# Refining an antibody Fv against a putative pterin-4-alpha-carbinolamine dehydratase

The target, a putative pterin-4-alpha-carbinolamine dehydratase: MDLTRKKCLPCQGGESKLKPSEIEKYLSEINTNWKLKGPPDKIVKEFEFKDFMEAIDFVNKVAGLAEKEGHHPDIYIHNYKKVQIELLTHEIGGLHENDFIMAAKIEKLKTLLEET

The starting Fv: VH: EVQLQQSGAELVRAGSSVKMSCKASGYTFTNYAINWVKQRPGQGLEWIGYINPGKGKTKYNEKFKGKTTLTVDKSSSTAYMQLRSLTSEDSAVYFCARMVVDYDYAAFLYWGQGTTLTVSS VL: DIQMTQTTSSLSASLGDRVTISCRASQDISDYLNWYQQKPDGTVKLLIYYADELESGVPSRFSGSGSGTDYSLTISNLEQEDIATYFCQQYYTLLFTFGGGTKLEIK

In silico complex, binder last:
Amino acid sequence: MDLTRKKCLPCQGGESKLKPSEIEKYLSEINTNWKLKGPPDKIVKEFEFKDFMEAIDFVNKVAGLAEKEGHHPDIYIHNYKKVQIELLTHEIGGLHENDFIMAAKIEKLKTLLEET
Amino acid sequence: EVQLQQSGAELVRAGSSVKMSCKASGYTFTNYAINWVKQRPGQGLEWIGYINPGKGKTKYNEKFKGKTTLTVDKSSSTAYMQLRSLTSEDSAVYFCARMVVDYDYAAFLYWGQGTTLTVSS
Amino acid sequence: DIQMTQTTSSLSASLGDRVTISCRASQDISDYLNWYQQKPDGTVKLLIYYADELESGVPSRFSGSGSGTDYSLTISNLEQEDIATYFCQQYYTLLFTFGGGTKLEIK
């Protein structure tokens, strides 16, 4: 399934966080080096860039994506050229499909930036 | 102001080769790929491929892989496209273009003026 | 390959008219679609990106719509400078493909 074709939808009250088997399935679908961390369950990936300005440019583009989708990662710029992206859904204290939709879209953005 | 200035029209014989140029200005040449697009008379546009001068990457539409070679000269901020073994099917206008990528989109924002190639028998 | 089809190859309209140009993708492209204008002198410019977002400096009489496989470009209040050929282009895949173009003429 291509997660980049989906939109992040508002998380409704009472929804359950993803189970370990569901998390494993989503992680395999994005097919990259996103790591499961927790508790609470979250997915994390670090990106490395040529210099500080490339890292900032990437962060600004991820911010634009997050605003469009209404779902915001935690973003940590460190060591001047490294960017850590962290995704979880606070309303449910764990992972939701939205977190994987965002991860997939961030990966597509990264690929487009590398290929152009 | 970003500009892509292409070389002039070419009239060449079938079976020969041609090399056309695209000179970039108004931006850091090594930060962005140059894409090439073919337009045959009265027809649509066809993406040929790109070359990224800074990252040293090329990518070709499979249809053009053996027909075309993309190169750059970083010192003159110029991209080149060579077409070999020319036939009448190669007669077209060829554009260079620079893609811009932002959140969830990629588009050819800057275009050269086009180079007309006519292949004669 | 994702094929992009513009079934109307040419179109005539009067100044002030509202004109709609259609584009169909061979599969769902999730709004990853651009529209370009090619003037008679051959110059090409971006009009619309992401199906319905207007590029900076493009007049507001241009708009994009559609989803899935079916997309449209609309020009309201047609002006003389809108004489051009209009192309759609998908970027859902890295093998970028364009429609065949729709030539707009003023009668």
């Amino acid at each position: 399934m291509d997660l980049t074709r989906k939109k992040c939808l508002p998380c409704q009250g009472g929804e359950s966080k993803l189970k370990p088997s569901e998390i494993e399935k989503y992680l395999s679908e994005i097919n990259t080096n996103w790591k499961l961390k927790g508790p609470p369950d979250k997915i994390v990936k670090e990106f490395e860039f040529k210099d500080f300005m490339e890292a900032i440019d990437f962060v600004n583009k991820v911010a634009g994506l997050a605003e469009k989708e209404g779902h915001h990662p935690d973003i940590y710029i460190h060591n001047y050229k490294k960017v850590q992206i962290e995704l979880l859904t606070h309303e449910i204290g764990g992972l939701h499909e939205n977190d994987f939709i965002m991860a997939a879209k961030i990966e597509k953005l990264k690929t487009l930036l590398e290929e152009t | 102001e970003v500009q892509l200035q292409q070389s002039g029209a070419e009239l060449v014989r079938a079976g020969s080769s041609v090399k056309m140029s695209c000179k970039a200005s108004g931006y850091t040449f090594t930060n962005y790929a140059i894409n090439w697009v073919k337009q045959r008379p009265g027809q649509g546009l066809e993406w040929i491929g790109y070359i990224n001068p800074g990252k040293g990457k090329t990518k070709y539409n499979e249809k053009f892989k053996g027909k075309t070679t993309l190169t750059v000269d970083k010192s003159s901020s110029t991209a080149y496209m060579q077409l070999r073994s020319l036939t009448s099917e190669d007669s077209a206008v060829y554009f260079c273009a620079r893609m811009v990528v932002d959140y969830d989109y990629a588009a050819f924002l800057y275009w050269g003026q086009g180079t007309t190639l006519t292949v004669s028998s | 390959d994702i094929q992009m089809t513009q079934t109307t190859s040419s179109l005539s309209a009067s100044l002030g008219d509202r004109v709609t140009i259609s584009c169909r993708a061979s599969q769902d492209i999730s709004d990853y679609l651009n529209w370009y204008q090619q003037k008679p002198d051959g110059t090409v410019k971006l009009l619309i990106y992401y199906a319905d977002e207007l590029e900076s400096g493009v007049p507001s009489r241009f708009s994009g719509s559609g989803s899935g496989t079916d997309y449209s470009l609309t020009i309201s209040n047609l002006e003389q400078e809108d004489i051009a050929t209009y192309f759609c282009q998908q970027y859902y895949t890295l093998l970028f493909t364009f429609g065949g173009g729709t030539k707009l003429e003023i009668k």

The site of interest is mostly helical and mixes charged and hydrophobic side chains. It comprises target T4 and R5, then K61, G64, L65 and K68, and the C-terminal residues K108, L109 and L112 through T116.

Binder residues are marked HC (heavy chain) or LC (light chain) and numbered sequentially along each chain, not by an antibody convention. All structures and outcomes here are computed rather than measured. The starting Fv has no reliable pose on the target.

## 1. HC V101S and LC L94P

Introducing HC V101S and LC L94P is predicted to lower binding. The mutant makes a CDR-H3 position polar and constrains the CDR-L3 backbone. Neither it nor the starting design docks convincingly, so contacts cannot explain the loss, and the starting design stays.

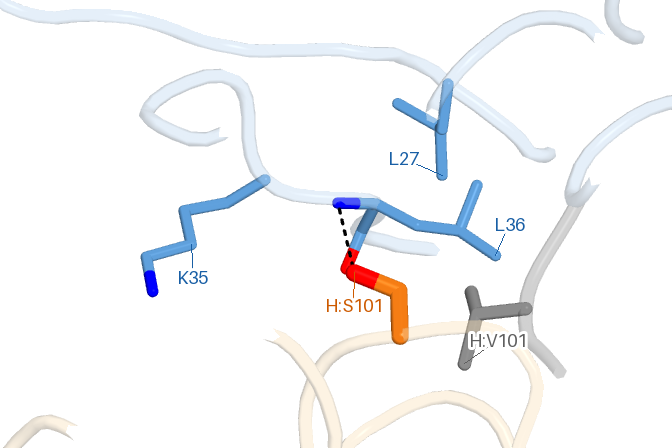
HC V101S near target L27, K35 and L36, with the old binder laid onto the new pose, the old side chain gray, the new one orange and target residues blue. Throughout, dashed lines are the polar contacts of just the one model drawn; the text counts only contacts that most of the models share.

## 2. LC Y50S and LC E53Y

What LC Y50S with LC E53Y does to predicted binding is reduce it. CDR-L2 loses an aromatic ring at one position and trades an acid for a ring at another. The pose remains uncertain, leaving the cause unknown, and neither substitution is kept.

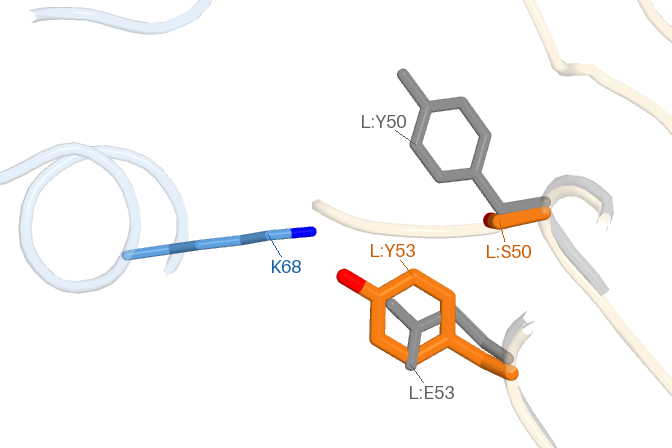
LC E53Y and LC Y50S near target K68, with the old binder laid onto the new pose.

## 3. HC Y105T

HC Y105T is evaluated next, and the result is a tighter predicted binder than the starting design. The Fv now takes a defined pose, yet this CDR-H3 threonine makes no lasting target contact. Removing the bulky ring may let the loop settle against the target. This mutant becomes the best design so far.

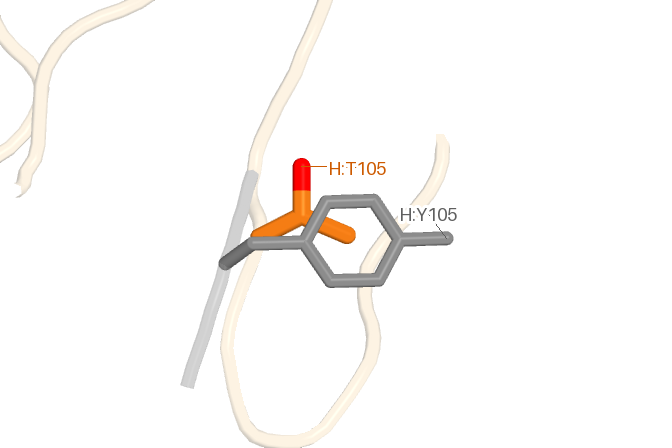
HC Y105T, with no target residue close enough to be drawn.

## 4. HC V101K and LC Y92R

For the HC V101K and LC Y92R mutant, modelled binding is far weaker than that of the best design so far. Beforehand, HC V101 rests against target L112, L113 and T116, while LC Y92 hydrogen-bonds to target D2 and R5 and makes a backbone hydrogen bond with K108. Afterwards, no reliable pose remains. Lysine may suit the leucines poorly, and arginine may repel target R5 and K108. Both are discarded.

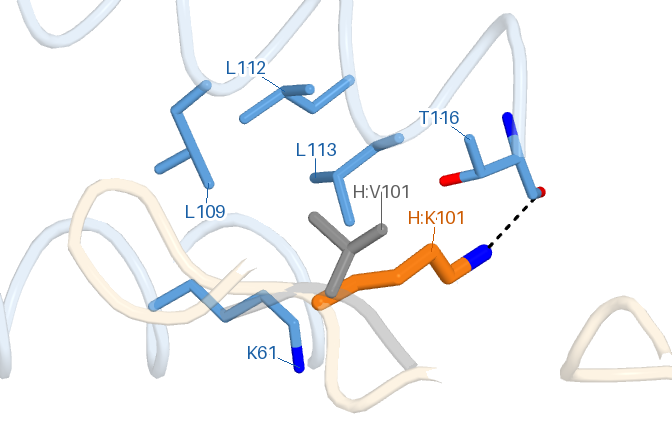
HC V101K with target K61, L109, L112, L113 and T116.

## 5. HC K55D and HC D102Q

Here HC K55D with HC D102Q sharply lowers predicted binding. HC K55 in CDR-H2 originally hydrogen-bonds to the backbone of target L113, and HC D102 lies against target K61, but the mutant cannot be placed with confidence. A helix's C-terminal end exposes carbonyls that generally favor lysine over aspartate, and losing the acid beside target K61 may also hurt. The pair is dropped.

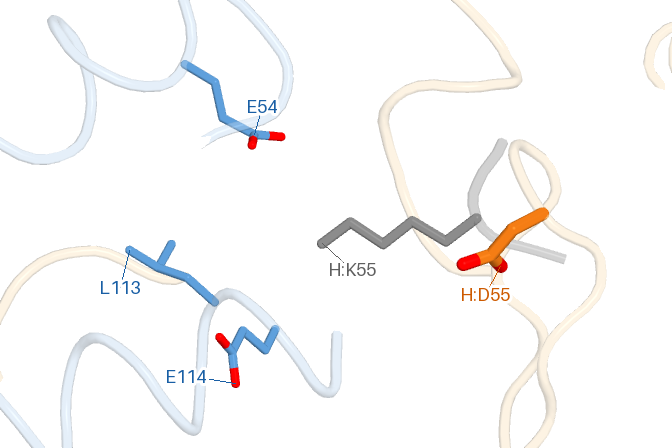
HC K55D near target E54, L113 and E114, with the mutant laid onto the earlier design's pose.

## 6. LC D31E and LC L94Y

The predicted affinity of the LC D31E and LC L94Y mutant comes out far behind. LC D31 has no stable contact to lose, whereas LC L94 nestles against target L112 and E115. The pose becomes uncertain, possibly because tyrosine crowds that spot, though the substitutions are not tested separately. Neither is kept.

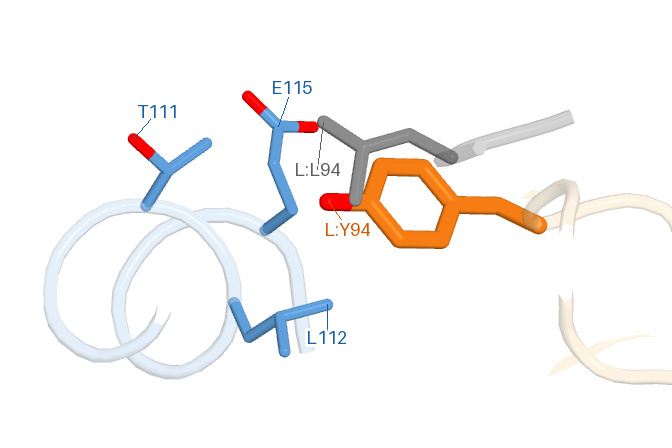
LC L94Y with target T111, L112 and E115.

## 7. HC Y50W and HC V101R

Introducing HC Y50W and HC V101R is expected to lower binding greatly. HC Y50 hydrogen-bonds to the side chain and backbone of target E115, and tryptophan is larger and lacks its hydroxyl. Arginine again brings charge to the valine's place beside target L112 and L113. Either could explain why the defined pose disappears, and both are set aside.

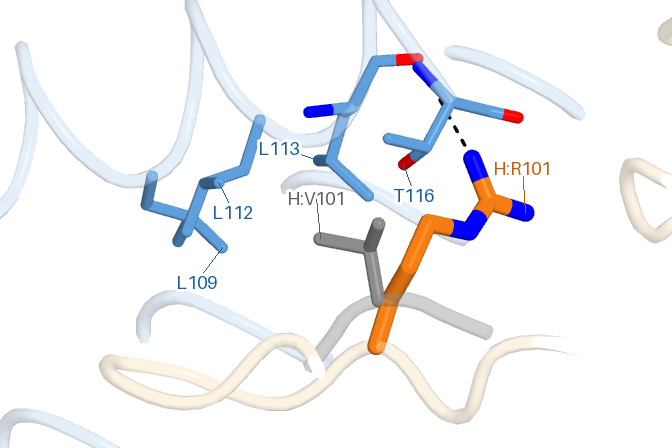
HC V101R with target L109, L112, L113 and T116.

## 8. HC A106V

What HC A106V does to computed binding is improve it. The alanine touches target L112, but the valine has no persistent contact in this model, suggesting an indirect benefit through a shifted fit. HC Y103 gains contact with target K105, LC Y32 a hydrogen bond to target K108, and LC L94 contact with target T116. Meanwhile, HC A33 leaves target T116, and HC Y50 keeps only its bond to the backbone of target E115. HC A106V is carried forward with HC Y105T.

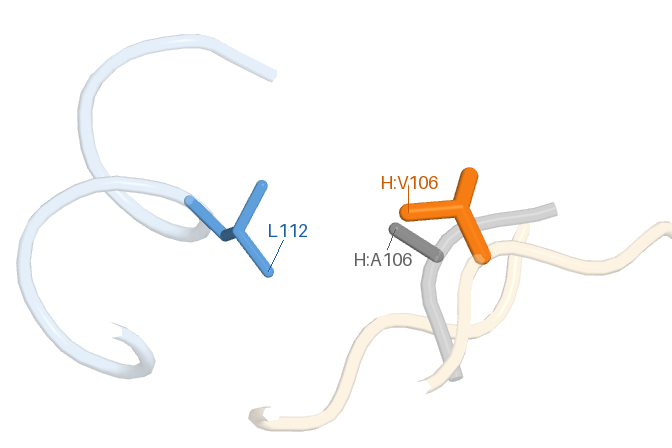
HC A106V with target L112.

## 9. HC N52Q

With HC N52Q, the resulting binder is predicted to be about as tight as the best design so far. Asparagine hydrogen-bonds to the backbone of target T116, while the longer glutamine leans against that residue instead. The exchange appears roughly even, and asparagine stays.

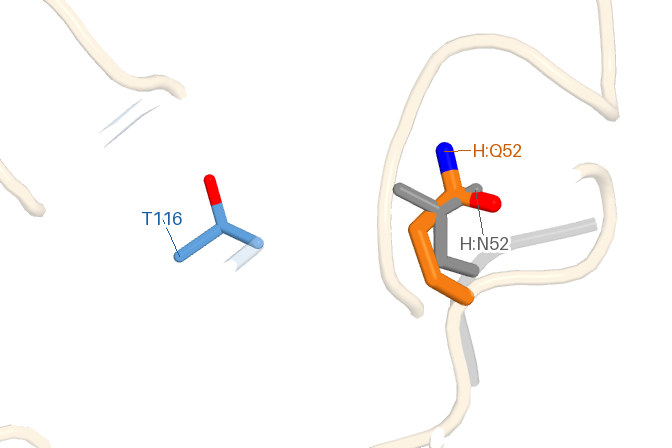
HC N52Q with target T116.

## 10. HC Y103P

The HC Y103P mutant is assessed here, and its predicted binding is weaker. Tyrosine and proline both touch target L65, K105 and L109, so the contact partners do not explain the loss. Proline may cover less surface or strain CDR-H3. Tyrosine is retained.

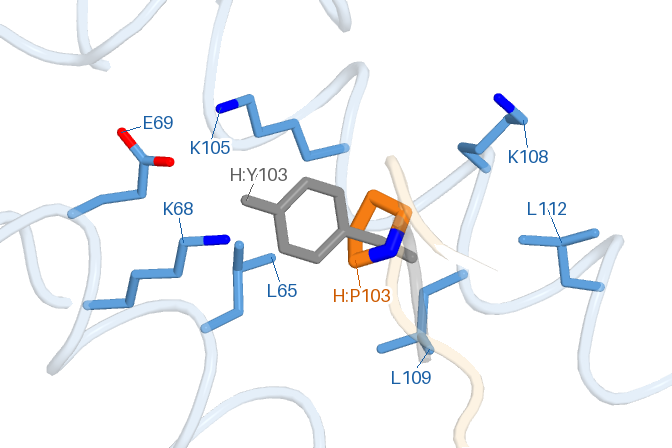
HC Y103P with target L65, K68, E69, K105, K108, L109 and L112.

## 11. HC Y50L and LC Y92D

Here HC Y50L with LC Y92D raises predicted binding. LC Y92 has no steady contact by this stage, whereas aspartate forms a salt bridge with target R5. HC L50 gives up the tyrosine's bond to the backbone of target E115, but HC K57 and HC K59 now form salt bridges with that glutamate. Better charge pairing plausibly explains the gain, although neither substitution can take sole credit. Both are carried forward.

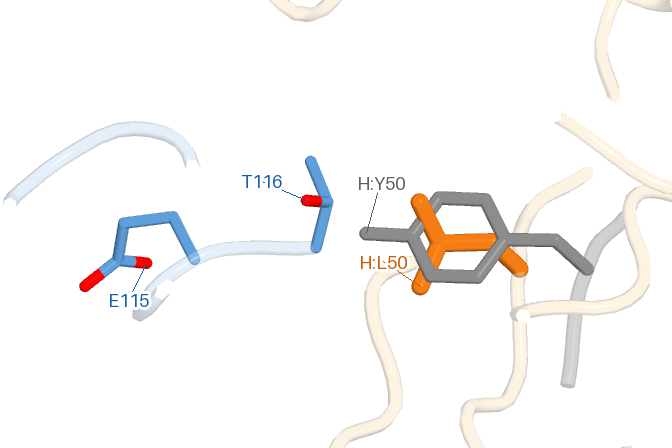
HC Y50L with target E115 and T116.

## 12. LC L94T

The modelled affinity of LC L94T, set against the best design so far, comes out about even. Leucine's packing against target L112, E115 and T116 gives way to a hydrogen bond from threonine to E115. LC D92 gains a salt bridge with target K108, while HC K57 loses its bridge to target E115. These changes seem to cancel, and leucine stays.

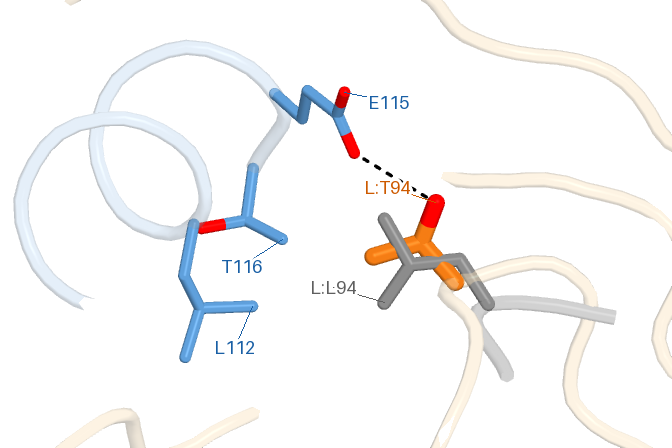
LC L94T with target L112, E115 and T116.

## 13. HC M99Y and LC I29W

Introducing HC M99Y and LC I29W is predicted to lower binding steeply. HC M99 sits against target T116, and LC I29 only grazes target R5. With bulky rings at both positions, the Fv has no dependable pose, perhaps because they crowd the interface or distort their loops. Neither is kept.

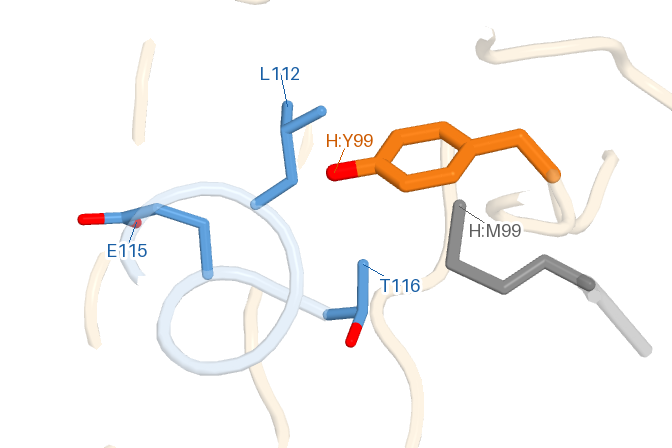
HC M99Y with target L112, E115 and T116.

## 14. HC V101I and LC D92Y

What HC V101I with LC D92Y does to expected binding is reduce it. Isoleucine keeps the valine's contact with target T116 but loses L112 and L113. Restoring tyrosine at LC 92 removes the salt bridge with target R5, and HC K57 also loses its bridge to target E115. Poorer packing and lost charge pairing may both contribute, and the pair is discarded.

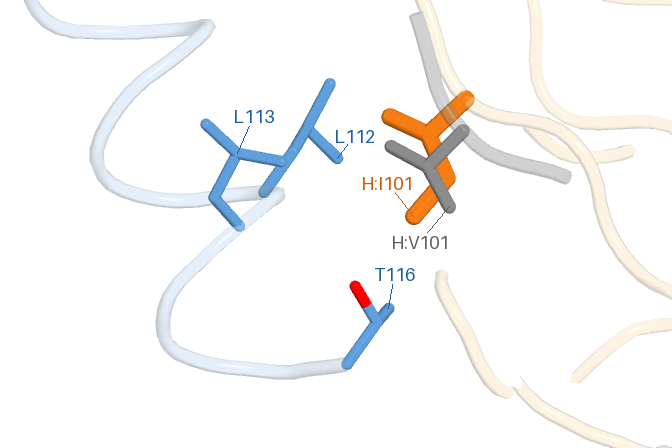
HC V101I with target L112, L113 and T116.

## 15. HC L50Y and LC S30G

HC L50Y and LC S30G are evaluated together, and the result is a tighter predicted binder. Where leucine has no lasting contact, the restored tyrosine hydrogen-bonds to the backbone of target E115 and rests on T116, though HC K57 and HC K59 lose their bridges to E115. Glycine gives up the serine's hydrogen bond to target R5 and merely brushes it. The tyrosine's contacts or a more flexible CDR-L1 may outweigh these losses. Both substitutions are kept.

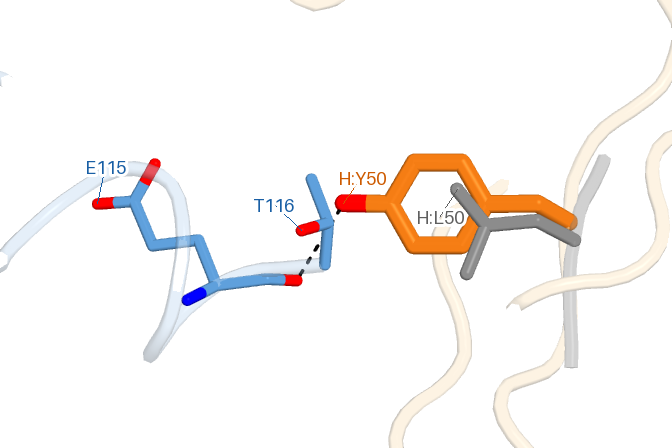
HC L50Y with target E115 and T116.

## The best design and what the target wants

The best design overall is mutant 15: VH: EVQLQQSGAELVRAGSSVKMSCKASGYTFTNYAINWVKQRPGQGLEWIGYINPGKGKTKYNEKFKGKTTLTVDKSSSTAYMQLRSLTSEDSAVYFCARMVVDYDTVAFLYWGQGTTLTVSS VL: DIQMTQTTSSLSASLGDRVTISCRASQDIGDYLNWYQQKPDGTVKLLIYYADELESGVPSRFSGSGSGTDYSLTISNLEQEDIATYFCQQYDTLLFTFGGGTKLEIK

It differs from the start by HC Y105T, HC A106V, LC S30G and LC Y92D. Its predicted binding is far better, and its interface is modelled with confidence.

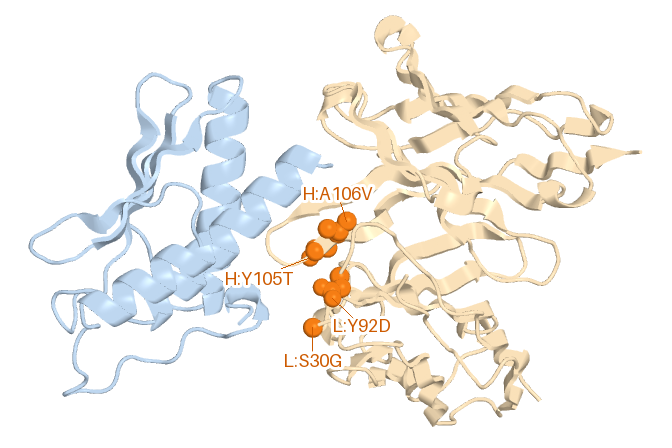
The whole final complex, with the target pale blue, the binder pale orange and side chains that differ from the start as orange spheres.

The predictions favor a binder that cups the target's C-terminal end. Nonaromatic, hydrophobic side chains at HC M99, HC V101, HC V106 and LC L94 cover target L112, L113 and T116, while the hydrogen-bond donors HC Y50, HC N52 and HC K55 hold the nearby backbone. Glutamine at HC 52 and threonine at LC 94 are tolerated.

Around this core, the models favor acids and tyrosines facing the target's basic residues. LC D92 pairs with target R5, and HC D104 and LC E53 with target K68. HC D102 lies against target K61, LC Y32 engages target K108, and HC Y103 covers target G64, L65 and K68. Threonine is preferred to tyrosine at HC 105, apparently for indirect reasons.

The predictions argue against proline at HC 103. Less certainly, since these are tested only in pairs, they also disfavor replacing HC V101 (especially with a positive residue), reversing the charge of HC K55, placing arginine at LC 92, and putting bulky rings at HC 99, LC 29 or LC 94.